The binding site on this DUF3006 domain-containing protein poses a mixed chemical problem. Its strands carry many acidic side chains, while a neighbouring helix presents arginines beside exposed hydrophobic residues, so a binder must accommodate both charges and a nonpolar surface. All structures and changes in binding described here are computational predictions, not measurements.

Target sequence: MVSDGTYTAVVDRFEGELAVLLLEADGETVDELVLDGEELPEAGRHVDAVLTVTLVDGETQEFAYEVDQTETRSERAQRRFDSLSQRLPTDEDGSDST

Starting minibinder: SNFFKPKLSSEERKEEIKKKIERLKEELRKYPENPEAIKLISIMDEVINSSDLSAVDLKLLYKIAKKEFEAIMKRIRKEQQ

Co-folded model of the target and the binder:
Amino acid sequence: MVSDGTYTAVVDRFEGELAVLLLEADGETVDELVLDGEELPEAGRHVDAVLTVTLVDGETQEFAYEVDQTETRSERAQRRFDSLSQRLPTDEDGSDST
Amino acid sequence: SNFFKPKLSSEERKEEIKKKIERLKEELRKYPENPEAIKLISIMDEVINSSDLSAVDLKLLYKIAKKEFEAIMKRIRKEQQ
Repeated sequence: MVSDGTYTAVVDRFEGELAVLLLEADGETVDELVLDGEELPEAGRHVDAVLTVTLVDGETQEFAYEVDQTETRSERAQRRFDSLSQRLPTDEDGSDST
Repeated sequence: SNFFKPKLSSEERKEEIKKKIERLKEELRKYPENPEAIKLISIMDEVINSSDLSAVDLKLLYKIAKKEFEAIMKRIRKEQQ
């Protein structure tokens, strides 16, 4: 059971009209929160959206879509993938040692 | 309104994602002479063995890898026609 407070949440998936959010503390998922996706800000109604959520008595009171965090996490993951793609074995384009 | 769902630990979430990656690797192994498949398997191995990823970051990497997997499979199926 998650106590009152403000949490970082990431949209993990949609199950029909329901959104499943992963609440985070210190880089760790601490709970799953399920709610009607229309309760989310429209800009944050997509998988991998990062939001700030305020809980009071186990109920969501307020959401803020975190566009900068959403983009940063996505870009960091893409950069890591691209870095691996450049240095791992395949044809000559990705591992040019000539 | 909202409700809380029984959750997997962070490590259990990582293991579930790693299992999805392993299933994609198994499909890629069906094309051992395809250089794109070989390279993606290598990337997926590095992702699975990374100890510095959160479950959320691992999922993001999985989604990027899956998108590349689907592109590779689409090209392979087109060539078989």

The binder's N-terminal loop runs along a target strand, its first helix approaches the acidic surface, and its second and third helices meet the target helix. Every change is made in the binder. Each variant is compared with the working design, the best so far, and is set aside unless stated otherwise.

If Ser1Glu, Phe3Tyr and Lys59Val are tested together, the variant should come out far behind the starting design. The two loop positions keep their backbone hydrogen bonds to target Glu39 and Val34. In the third helix, valine cannot reproduce the salt bridges from Lys59 to target Asp12 and Asp48, a plausible source of the loss.

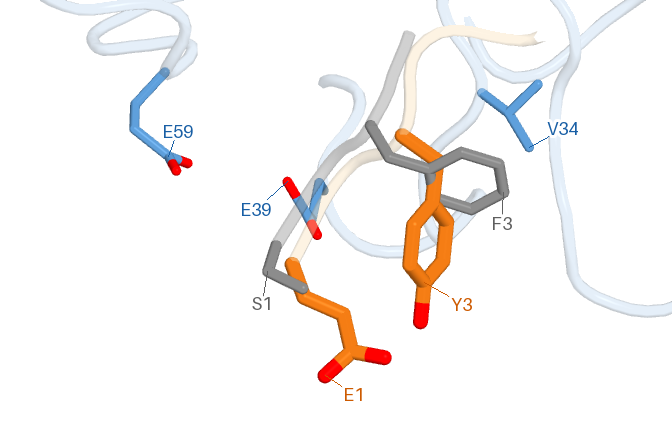
Ser1Glu and Phe3Tyr near target Val34, Glu39 and Glu59, with old side chains gray, new ones orange and target residues blue. Dashes in these pictures mark polar contacts in a single prediction; the text counts only contacts that most of the models share.

The variant with Arg13Ala, Ser54Phe and Lys63Arg is predicted to be a much weaker binder. Arg63 keeps the salt bridge to target Asp48 and adds one to Asp12, but binder Lys59 loses its hydrogen bond to that residue's backbone. Ala13 gives up the bridge to target Glu32, and Phe54 only grazes the target. These effects cannot be separated.

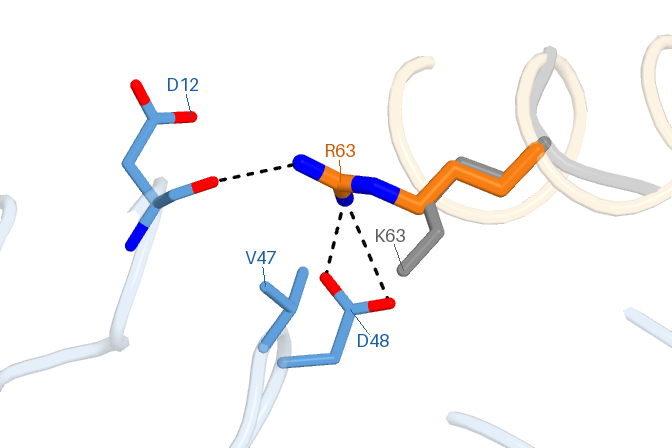
Lys63Arg beside target Asp12, Val47 and Asp48.

Following Ser1His and Ala65Trp, modelled binding is far weaker. No reliable bound arrangement emerges, so the new contacts are unknown. Ala65 lies at the edge of target Phe81, where tryptophan may be too bulky.

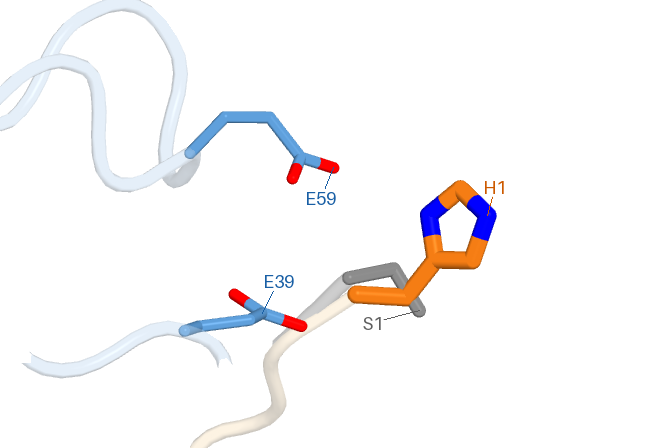
Ser1His with target Glu39 and Glu59.

A variant combining Lys7Arg, Asp57Ile and Ile64Trp should fall far behind the working design. Arg7 preserves the loop's contacts, but Ile57 forfeits the salt bridge to target Arg76. Trp64 still meets target Gln78 and Phe81 while losing Ala77. Either third-helix change could disturb the fit against the target helix.

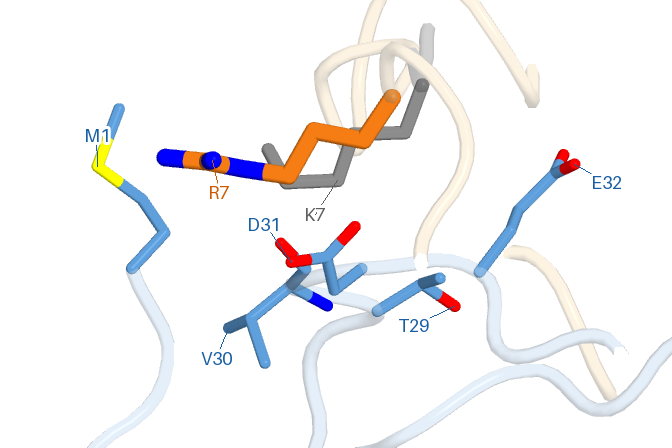
Lys7Arg alongside target Thr29, Val30, Asp31 and Glu32.

With Ser10Ala and Ile43Val, the design is a stronger predicted binder, and both changes are carried forward. Ala10, in the first helix, loses a hydrogen bond to target Glu28. Val43, in the second, retains target Phe81, Leu84 and Ser85 but no longer reaches Leu88. Binder Ser54 gains hydrogen bonds to target Glu24 and Arg73, so the smaller side chains may let the binder settle differently.

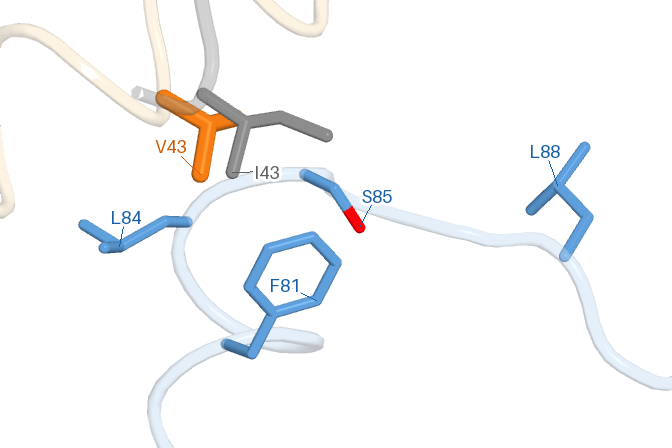
Ile43Val against target Phe81, Leu84, Ser85 and Leu88.

After Lys39Ala, Leu40Phe and Leu61Ala, the binder is expected to bind more weakly. Ala39 loses the hydrogen bond to the backbone of target Ser85, and Phe40 only brushes target Phe81, against which leucine packs. Ala61 is too short to cover target Ala77, Arg80 and Phe81. Thinner packing on this helix probably contributes.

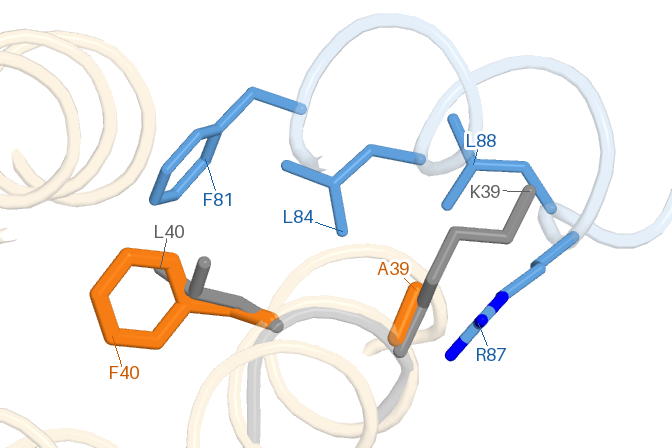
Lys39Ala and Leu40Phe near target Phe81, Leu84, Arg87 and Leu88, with the old binder laid onto the new pose.

Tested together, Glu36Asp, Ser50Ala and Ser54Asn should finish about level with the working design. Binder positions 36 and 50 make little contact before or after. In the loop preceding the third helix, Asn54 trades hydrogen bonds to target Glu24 and Arg73 for one to the Gly27 backbone, apparently an even exchange.

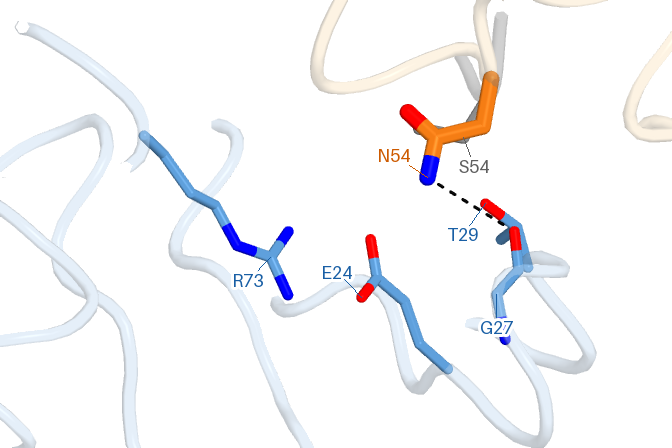
Ser54Asn among target Glu24, Gly27, Thr29 and Arg73.

Lys5Gln with Leu60Ala yields a far weaker binder in the model. Gln5 adds hydrogen bonds to target Glu32, but Ala60 vacates the space that leucine fills among target Asp48, Arg73 and Ala77. The bridge from binder Asp52 to target Arg80 also disappears. Lost packing where the target's strands meet its helix is the likelier cause.

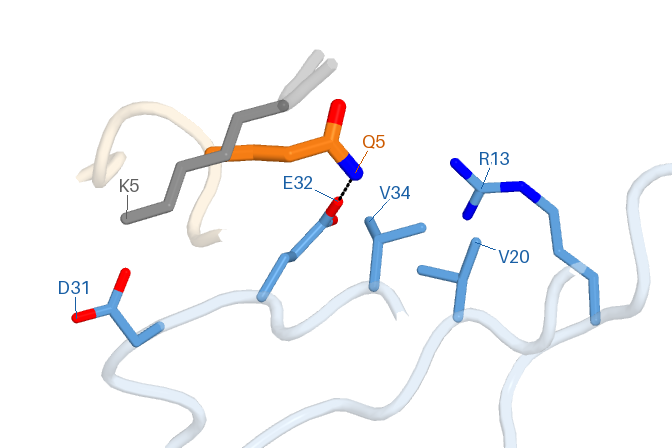
Lys5Gln near target Arg13, Glu32 and Val34.

Following Leu40Asp and Lys59Gln, predicted binding drops sharply. Asp40 replaces nonpolar packing on target Phe81 with a carboxylate that hardly reaches the ring. Gln59 hydrogen-bonds to target Asp12 but, being neutral, forms no salt bridge. Both losses could matter.

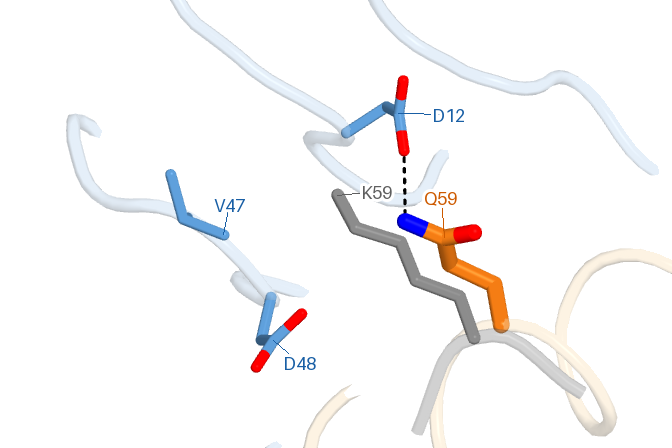
Lys59Gln facing target Asp12, Val47 and Asp48.

If Phe3Tyr, Ser54Asn and Ala55Val are combined, the variant should come out ahead, and it becomes the working design. Tyr3 pairs backbones with target Val34, which Phe3 only skims in the preceding design. Asn54 exchanges the serine's partners for the target Gly27 backbone and packing on Glu28. Val55, at the start of the third helix, packs on target Thr29 and makes a backbone hydrogen bond to Glu28. The closer fit may explain the gain, although no single change can be credited.

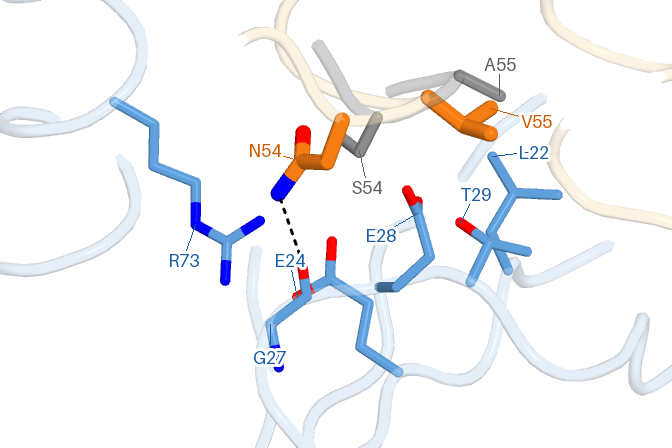
Ser54Asn and Ala55Val beside target Glu24, Gly27, Glu28, Thr29 and Arg73.

The variant bearing Val56His and Ile64Thr is predicted to be about as effective as the working design. His56 keeps the packing on target Val10 and adds hydrogen bonds to Asp48 and Arg73. The smaller Thr64 retains target Phe81 but loses Ala77 and Gln78. Gain and loss may cancel, or both may be minor.

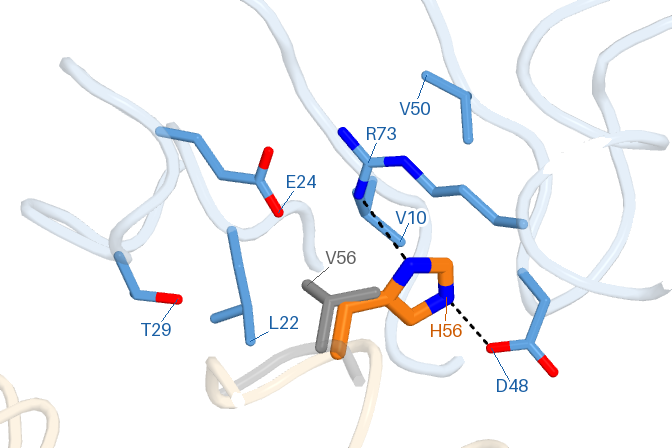
Val56His near target Val10, Asp48 and Arg73.

After Lys5Leu, Leu53Lys and Lys59Glu, the binder is expected to hold the target much more weakly. Leu5 preserves backbone pairing with target Glu32, and loop position 53 has little contact to lose. Glu59 in the binder places a negative charge beside target Asp12, so repulsion in place of salt bridges is the most evident liability.

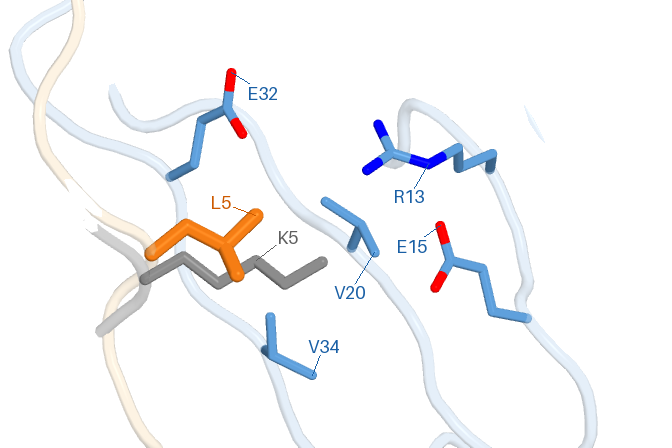
Lys5Leu with target Arg13, Glu32 and Val34.

Together, Tyr3Met, Pro35Tyr and Lys59His should rank far below the working design. Met3 loses the pairing with target Val34, and binder position 35 remains without a steady contact. His59, shorter than lysine and mostly uncharged, hydrogen-bonds to target Asp12 but makes neither salt bridge, again suggesting that charge matters here.

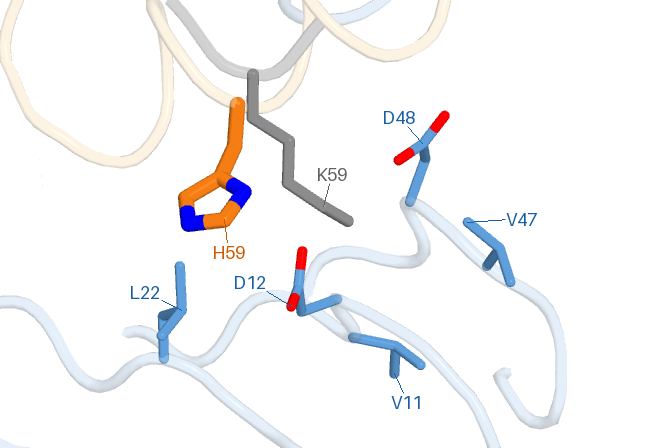
Lys59His near target Asp12, Val47 and Asp48.

Leu40Gln, Lys59Glu and Leu61Arg give a much poorer predicted binder. The complex cannot be modelled with confidence, so any explanation rests on the old contacts. Both leucines packing on target Phe81 become polar, and the charge facing target Asp12 and Asp48 is reversed.

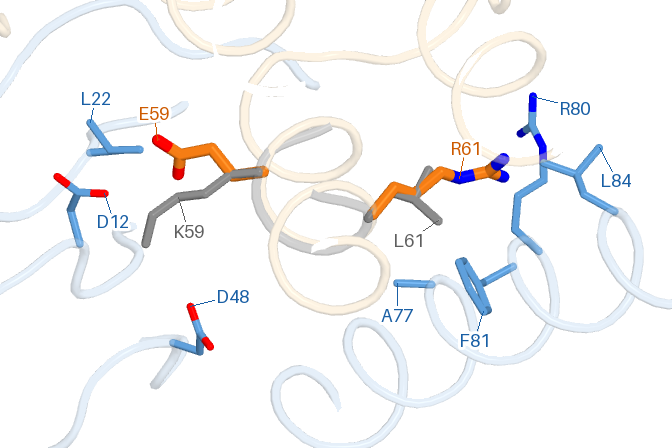
Lys59Glu and Leu61Arg with target Asp12, Asp48, Arg80 and Phe81, the variant laid onto the earlier design's pose.

Following Tyr3Phe, Lys5Met and Arg13Glu, modelled binding is about as strong as before. Phe3 and Met5 maintain backbone pairing with target Val34 and Glu32, and Met5 removes a positive charge near target Arg13. Binder Glu13 turns a salt bridge with target Glu32 into a like-charge approach, suggesting that this bridge is dispensable or its loss offset. Binder Lys59 lets go of target Asp48 but keeps its bridge to Asp12.

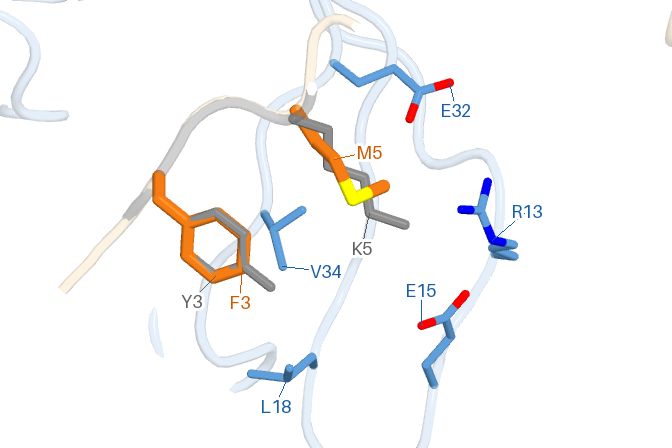
Lys5Met and Tyr3Phe along target Arg13, Glu32 and Val34.

If Lys5Leu and Asn54His are tested, the variant should trail the working design by a wide margin. Leu5 keeps the strand pairing, while His54 still packs on target Glu28 but loses the hydrogen bond to the Gly27 backbone. Binder Lys14 also loses its bridge to target Glu28. These modest differences do not fully explain the drop.

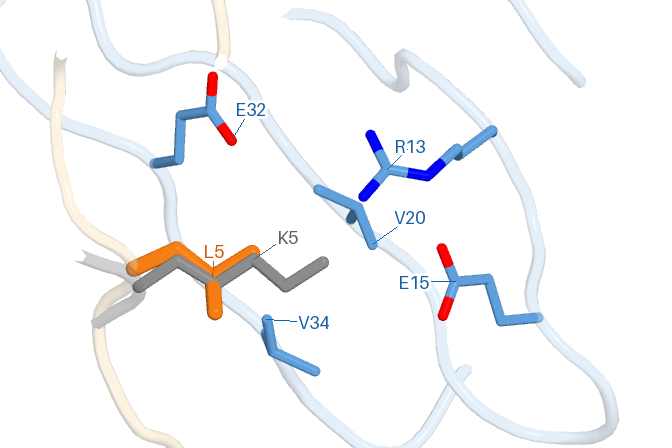
Lys5Leu beside target Arg13, Glu15, Glu32 and Val34.

With Ser42Gly, Asp52Arg and Leu60Phe, the design is a far weaker binder by prediction. Arg52 abolishes the loop's salt bridge to target Arg80. Phe60 keeps target Asp48 and Ala77 but meets Ser74 instead of Arg73, perhaps fitting the space less well. Gly42 makes almost no contact, though glycine may destabilize the second helix.

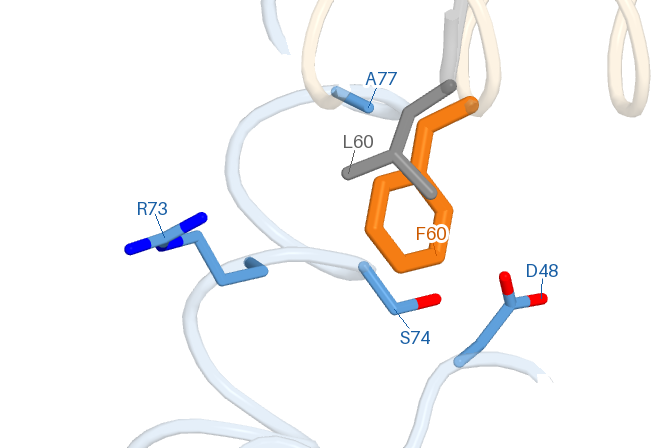
Leu60Phe among target Asp48, Arg73, Ser74 and Ala77.

After Ser1His, Asn2Gln and Val56His, predicted binding is essentially unchanged. His1 makes a backbone hydrogen bond to target Glu39, Gln2 trades hydrogen bonds with target Thr60 for one to Glu59, and His56 again bonds to target Asp48 and Arg73. Tolerance of His1 here points to Ala65Trp as the likelier problem in their earlier pairing.

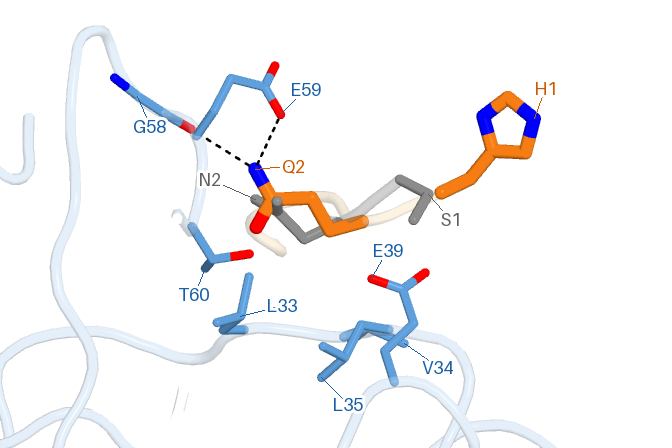
Asn2Gln and Ser1His near target Leu33, Glu39, Gly58, Glu59 and Thr60.

The best design overall carries Phe3Tyr, Ser10Ala, Ile43Val, Ser54Asn and Ala55Val. It is predicted to bind far better than the starting design, with a confidently modelled interface.

Final sequence: SNYFKPKLSAEERKEEIKKKIERLKEELRKYPENPEAIKLISVMDEVINSSDLNVVDLKLLYKIAKKEFEAIMKRIRKEQQ

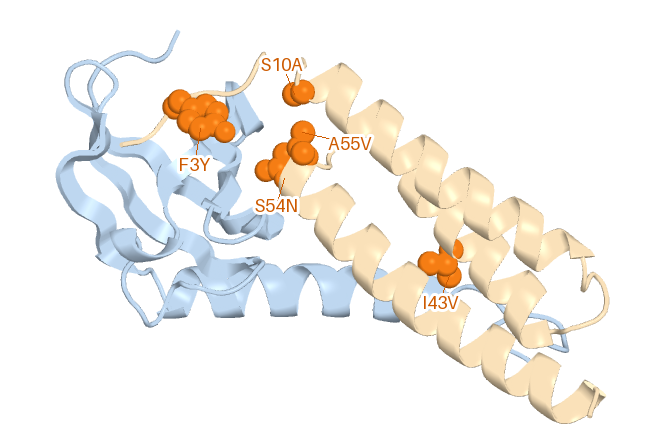
The final complex, with the target pale blue, the binder pale orange and side chains that differ from the start as orange spheres.

Because the changes come in groups, preferences at single positions remain inferences. The predictions favor a binder that keeps Lys59 against target Asp12 and Asp48, since every variant replacing it fares far worse. They favor medium-sized aliphatic side chains on the target helix: Leu40, Val43 and Leu61 around target Phe81, and Leu60 between target Asp48, Arg73 and Ala77. Binder Asp52 and Asp57 complement target Arg80 and Arg76. Along the strands, the favored arrangement has an aromatic residue at binder position 3, backbone pairing with target Val34 and Glu32, and Asn54 and Val55 against target Gly27 to Thr29. Binder positions 1, 2 and 56 allow some variation. The predictions argue against neutral or acidic residues at binder position 59, polar replacements for the leucines on target Phe81, alanine or phenylalanine at 60, tryptophan at 64 or 65, and removal of the acids facing the target's arginines.